# A nanobody against a DUF5659 domain

A loop glycine, with no side chain to shield its backbone, sits amid the helices and strands of this binding site. The target is a DUF5659 domain-containing protein from candidate-phyla bacteria, and the binder is a nanobody. All structures and binding effects here come from computation, not measurement.

Target sequence: MQAENSDYDNGYFTSSELSLCAALITLGFPLYSLDKTNPQKAVFVFKYTPDLDKTIEEFWSKQLRIEPISFFEAQRFVKSRIYGG

Starting nanobody: EVQLVESGGGLVQPGGSLRLSCAASGRTFDVPIMGWFRQAPGQEREFVALINTLIGTADYSDSAKGRFTISRDNAKNTVYLQMNSLKPEDTGVYFCAAKVGIGGEPAYWGQGTQVTVSS

Predicted complex (target, then binder):
Amino acid sequence: MQAENSDYDNGYFTSSELSLCAALITLGFPLYSLDKTNPQKAVFVFKYTPDLDKTIEEFWSKQLRIEPISFFEAQRFVKSRIYGG
Amino acid sequence: EVQLVESGGGLVQPGGSLRLSCAASGRTFDVPIMGWFRQAPGQEREFVALINTLIGTADYSDSAKGRFTISRDNAKNTVYLQMNSLKPEDTGVYFCAAKVGIGGEPAYWGQGTQVTVSS
């Protein structure tokens, strides 16, 4: 099951699920852009790679293991990109 | 289409320091993880340090912890390896590498810079 805030489109994976986006950033998946066209729903755009699907599945099944300080830094990064600072 | 150019290698005495630089160009957005590997004569290339260039967090090999520091300058698309308390076993060719994700093999390699630690 994927969150309603995520989608696959033409070689990209998009998501507004902030915890998932922070996990992907922590693990070094390429962040291509941030779409803030809708001011109430920021959309993070990741370049699709084959390992992305496995990582997303592990995230939702609570099997993903990541270093916690890095994850907190990624959450700060995500908030900074959304709110400007 | 990412190019990596190392600099800063040389000859130093045991206990000395060196700072390596790796300038990245091209589609650097595709490779958020950068770092350093080294290869001594007759040995396989081994991991030294990696940095997540978006968030600045780093990971080190056991041999590098406490002596080496990896850092980045996003404005210059450059990562650095500060190597302190150098030992003869640190001798080798140091390669800059760039990769997608923390697993798997690096996608891009520099040509390497020689580090020699000798009396």

Numbering runs sequentially along each chain. Each candidate is built on the baseline, the best design so far, and compared with it.

## CDR3 and the target's L27

I102D replaces a CDR3 isoleucine that rests against the target's L27 and shares a backbone hydrogen bond with it. According to the prediction, the variant binds far worse than the baseline. No reliable pose emerges. Aspartate gives up a nonpolar contact and may be repelled by the target's nearby D51 and E58.

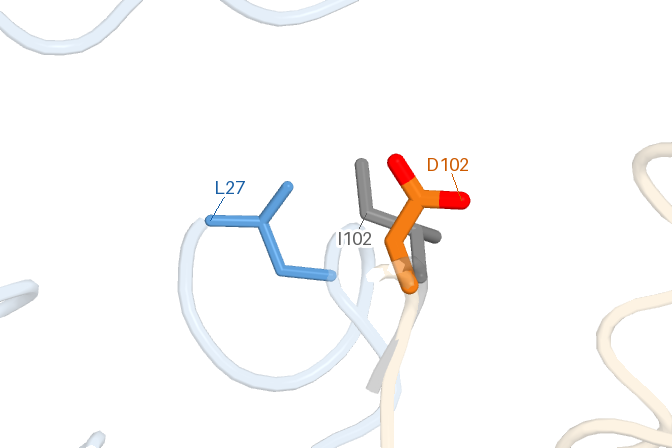
I102D overlaid on the baseline pose near the target's L27, with the old side chain gray, the new one orange and target residues blue. These views use one predicted model apiece and draw its polar contacts as dashes; a bond that most other predictions lack is treated as absent in the text.

I102R swaps the same isoleucine, next to the target's L27, for arginine. It likely favors complex formation by a wide margin and becomes the baseline. R102 lies against the target's L27, F29 and T55, hydrogen-bonds to T55, makes a backbone hydrogen bond with D51 and forms a salt bridge with E58. The binder's L54 also gains contact with the target's L31. Arginine probably suits this spot because its stem covers nonpolar surface while its charged tip reaches an acid.

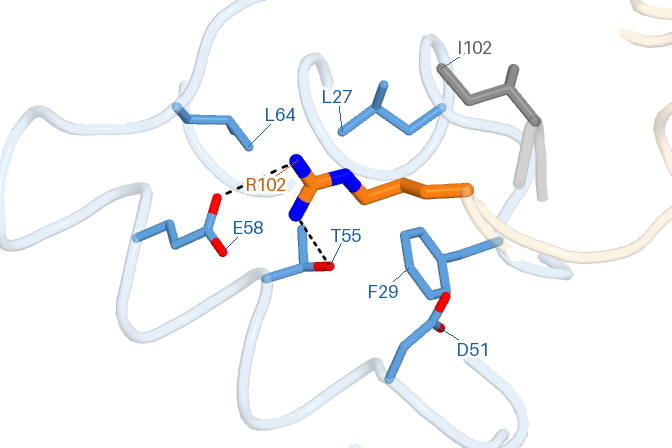
I102R with the target's L27, F29, D51, T55 and E58.

## CDR1 and the target's strands

F29W/D30E changes the binder's F29, which touches the target's Y32, and D30, which forms a salt bridge with the target's K47. Relative to the baseline, the pair seems to favor complex formation in the model, and both mutations are carried forward. W29 spreads across the target's P30, L31, Y32 and K47, while E30 keeps the salt bridge. The broader ring is a plausible cause, but neither mutation is tested alone.

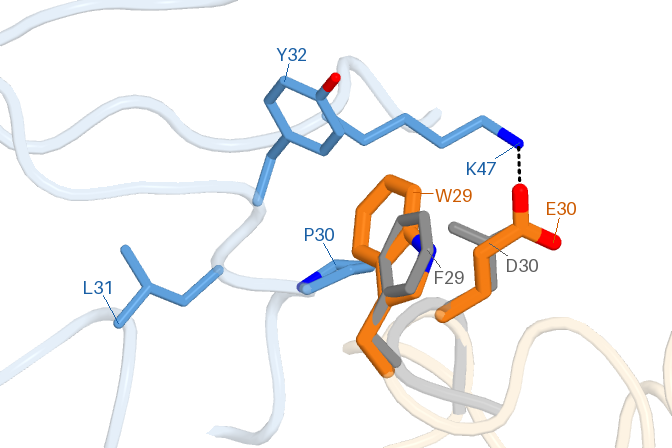
F29W/D30E with the target's P30, L31, Y32 and K47.

## The helical face and the glycine loop

L54E puts an acid in place of a CDR2 leucine that nestles among the target's I25, L31 and F77. The variant is predicted to bind far worse than the baseline. It has no dependable pose, probably because burying a carboxylate among nonpolar side chains strips its water without supplying a partner.

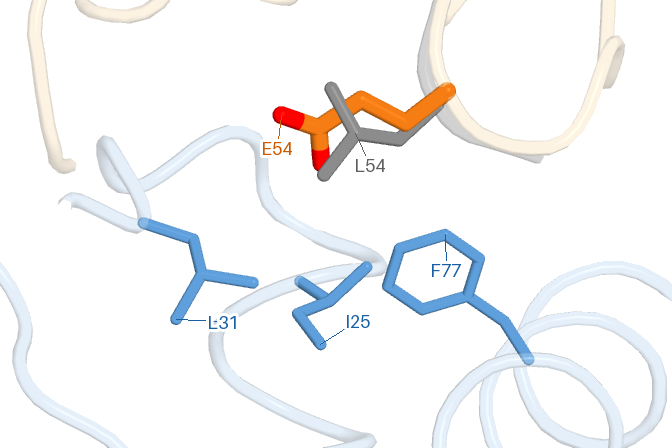
L54E overlaid on the baseline pose, with the target's I25, L31 and F77.

I55L/T57N alters I55, which touches the target's S70, E73, A74 and F77, and T57, which touches E73 and hydrogen-bonds to S70. The pair likely disfavors complex formation. L55 trades the target's S70 and E73 for I25 and T26, while N57 keeps the hydrogen bond but loses E73. A looser fit along that helix could be responsible, through either mutation.

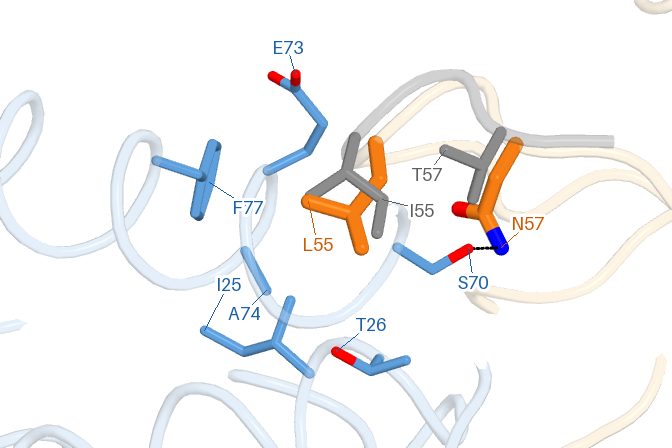
I55L/T57N with the target's I25, T26, S70, E73, A74 and F77.

T57W puts a large ring where threonine meets the target's S70 and E73. Relative to the baseline, it seems to strongly disfavor the modelled complex. W57 touches only S70, without the hydrogen bond, suggesting that the ring finds no room to settle.

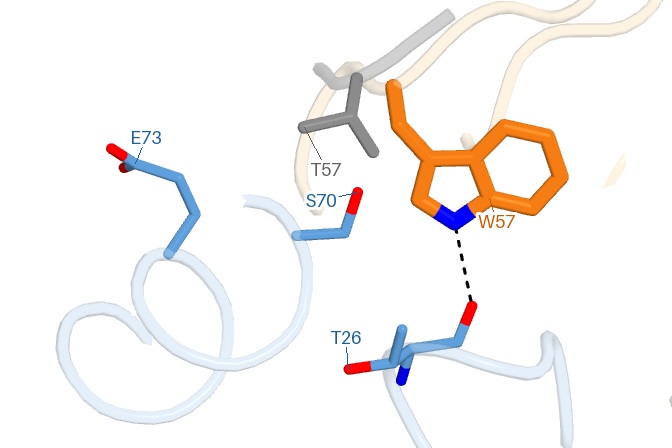
T57W with the target's T26, S70 and E73.

I33Y enlarges a CDR1 residue that sits against the loop glycine, the target's G28. The prediction has it binding far worse than the baseline. No convincing pose is found. A contact with glycine means a close approach to the backbone, which may leave too little space for tyrosine.

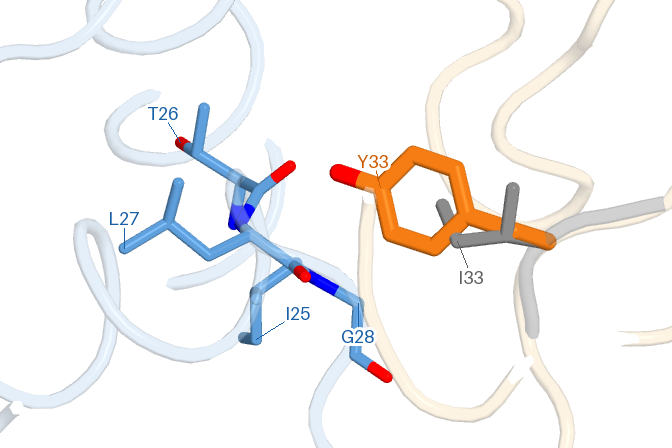
I33Y overlaid on the baseline pose, with the target's I25, T26, L27 and G28.

T57L removes the hydroxyl from the residue beside the target's S70 and E73. It is expected to disfavor complex formation. L57 touches the target's I69, S70 and E73 without a hydrogen bond, and the binder's L54 loses the target's L31. The longer side chain may nudge CDR2 out of place.

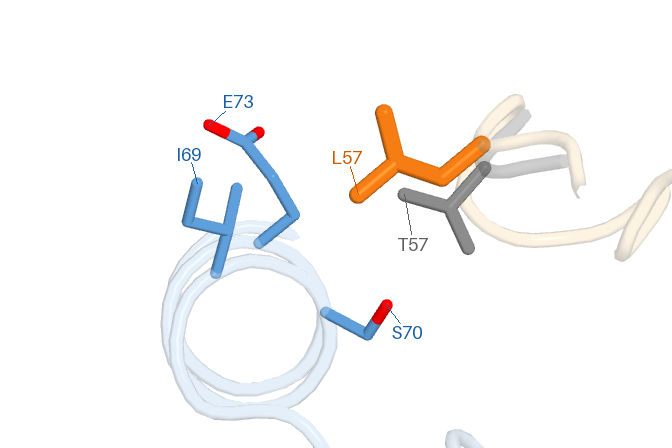
T57L with the target's I69, S70 and E73.

V100W replaces a CDR3 valine that touches the target's P30. Relative to the baseline, it seems to favor the computed complex, and it is carried forward. W100 keeps P30 and extends to the target's T49. Aromatic rings stack well against proline, and the extra buried surface probably helps.

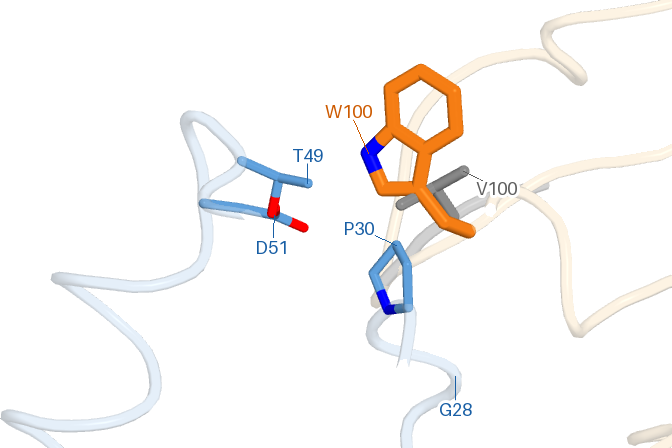
V100W with the target's G28, P30, T49 and D51.

L54V shortens the leucine lying among the target's I25, L31 and F77. According to the prediction, the variant binds much like the baseline, which stays in place. V54 keeps I25 and F77 but not L31, so that contact appears dispensable while the side chain remains nonpolar.

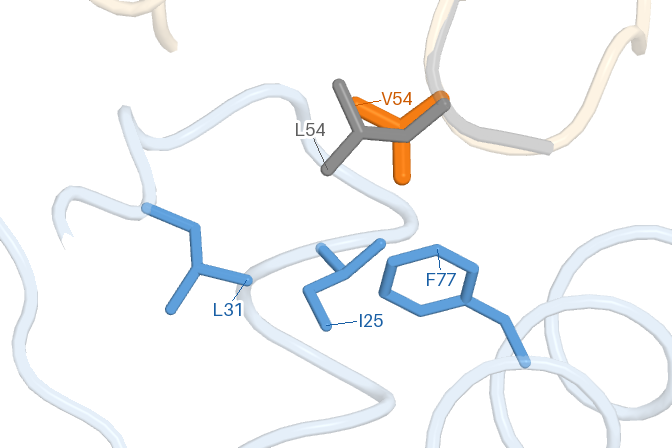
L54V with the target's I25, L31 and F77.

## Across the three binding loops

T57R/R102L changes T57, which in this baseline touches only the target's S70, and R102, which engages L27, F29, D51, T55 and E58. The pair likely disfavors complex formation severely. No trustworthy pose results. Leucine cannot form the salt bridge, and arginine may crowd position 57, so either could be at fault.

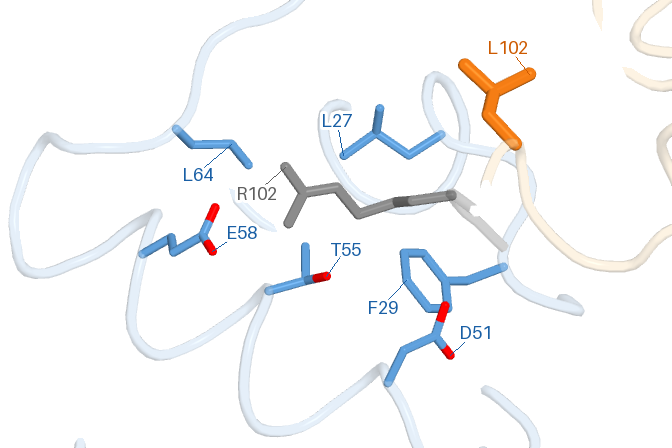
R102L overlaid on the baseline pose, with the target's L27, F29, D51, T55 and E58.

P32L replaces a CDR1 proline that rests on the target's G28 and P30. Relative to the baseline, it seems to strongly disfavor binding in the model. L32 touches the target's I25 and G28 but not P30, and the binder's W29 loses P30 and L31. Proline's compact, rigid ring may hold CDR1 in a shape that seats its neighbors too.

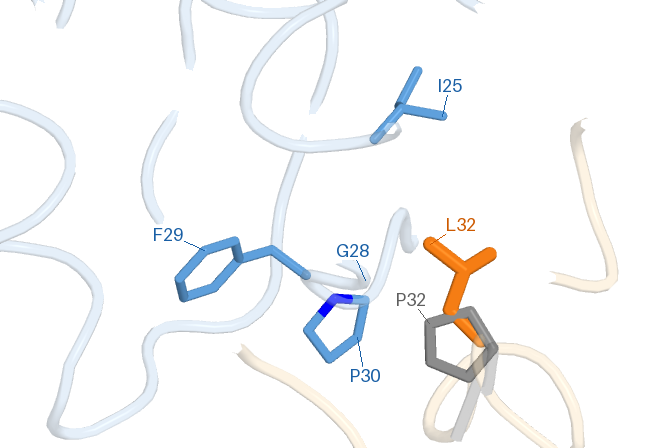
P32L with the target's I25, G28, F29 and P30.

P32V/I55D changes that proline, on the target's G28 and P30, along with the isoleucine facing S70, E73, A74 and F77. Predicted binding is far worse than the baseline's. The complex has no reliable pose. Valine may loosen CDR1, and aspartate brings a charge near the target's F77 and acidic E73, but the effects cannot be separated.

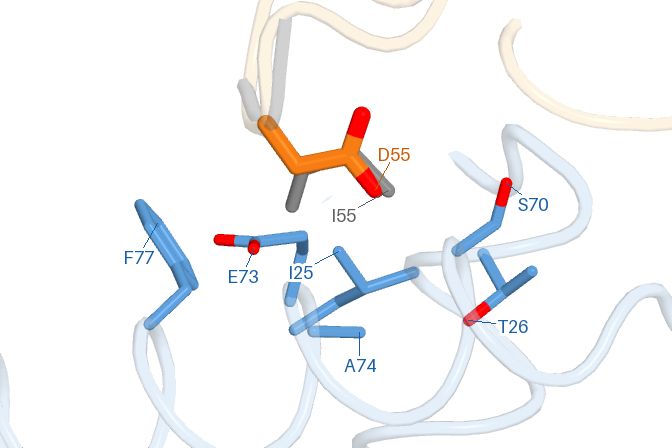
I55D overlaid on the baseline pose, with the target's S70, E73, A74 and F77.

T57V exchanges a hydroxyl for a methyl group beside the target's S70. It likely leaves complex formation about unaffected and is not kept. V57 touches the target's S70 and E73. Since valine mimics threonine's outline while leucine and tryptophan fare worse, a small, branched shape seems to matter more than hydrogen bonding.

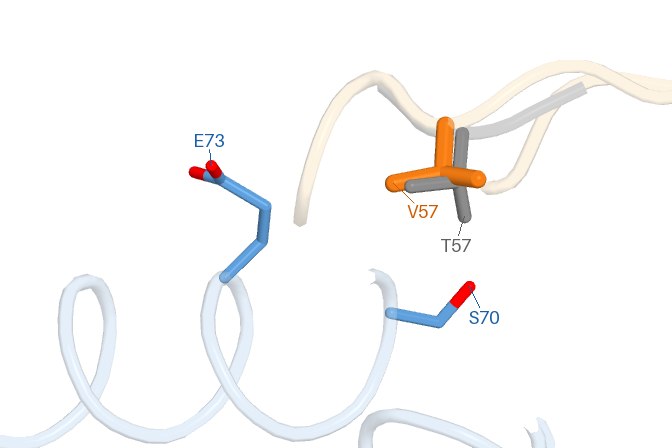
T57V with the target's S70 and E73.

L54P/W100F changes L54, among the target's I25, L31 and F77, and W100, against P30 and T49. Relative to the baseline, the pair seems to make little difference to the modelled complex, and neither is adopted. P54 retains only F77, while F100 keeps P30 and T49. Both positions may accept smaller nonpolar residues, although opposing effects could be cancelling.

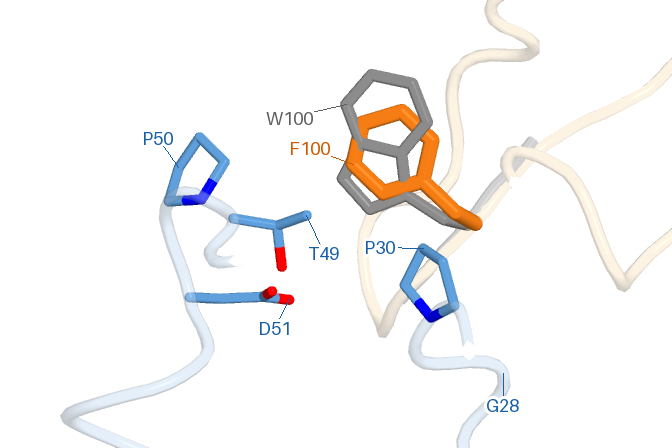
W100F with the target's G28, P30, T49, P50 and D51.

P32R/N52D replaces the proline on the target's G28 and P30, and an asparagine that hydrogen-bonds to the backbone of the target's I25 and T26. According to the prediction, the variant binds far worse than the baseline. No credible pose appears. Aspartate lacks the amide that can donate to backbone carbonyls, and arginine is bulky for proline's place, so both are suspects.

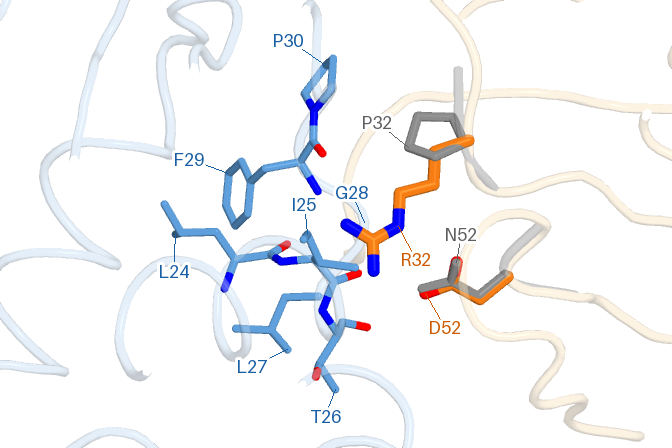
P32R/N52D overlaid on the baseline pose, with the target's I25, T26, G28 and P30.

## CDR2 and the target's F77

L54M offers a more flexible side chain where leucine meets the target's I25, L31 and F77. It likely leaves complex formation essentially unchanged, and the baseline stands. M54 keeps I25 and F77 and exchanges L31 for the target's G28. The position appears to care more about nonpolar character than exact shape.

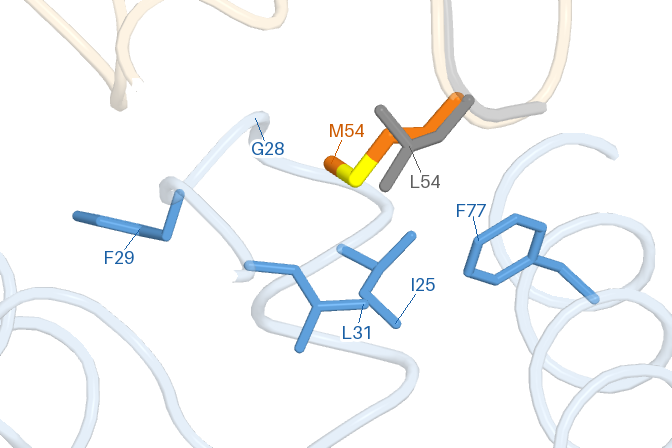
L54M with the target's I25, G28, L31 and F77.

I55V trims one carbon from the residue spanning the target's S70, E73, A74 and F77. Relative to the baseline, it seems to disfavor the predicted complex. V55 holds A74 and F77 but loses S70 and E73, suggesting that isoleucine's full reach along the helix is useful.

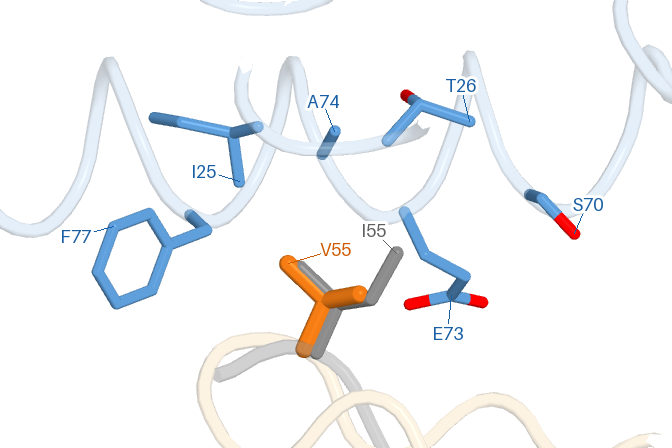
I55V with the target's S70, E73, A74 and F77.

## What this target wants

The best design carries F29W/D30E/V100W/I102R. It has a confidently modelled interface and is predicted to bind far better than the starting nanobody.

Final nanobody: EVQLVESGGGLVQPGGSLRLSCAASGRTWEVPIMGWFRQAPGQEREFVALINTLIGTADYSDSAKGRFTISRDNAKNTVYLQMNSLKPEDTGVYFCAAKWGRGGEPAYWGQGTQVTVSS

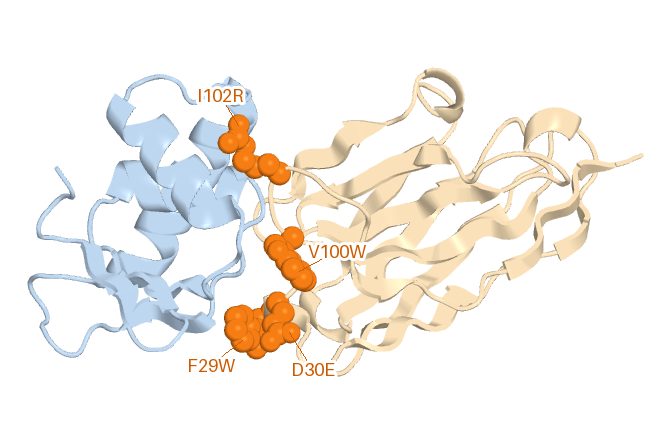
The whole final complex, with the target pale blue, the binder pale orange and side chains that differ from the start as orange spheres.

In CDR3, the predictions favor arginine at 102, covering the target's L27 and F29 and pairing with E58, and an aromatic ring at 100 over P30 and T49. Between them, the binder's G101 shares a backbone hydrogen bond with the target's G28. In CDR1, they favor W29 and E30 together near the target's Y32 and K47, with P32 and I33 retained against the glycine loop.

In CDR2, they favor a nonpolar residue at 54 beside the target's F77, isoleucine at 55, and threonine or valine at 57. N52 is worth keeping for its hydrogen bonds to the target's backbone, though it is never varied alone. The predictions argue against acids at binder positions 54 and 102, added bulk at 33 and 57, shortening I55 and replacing P32.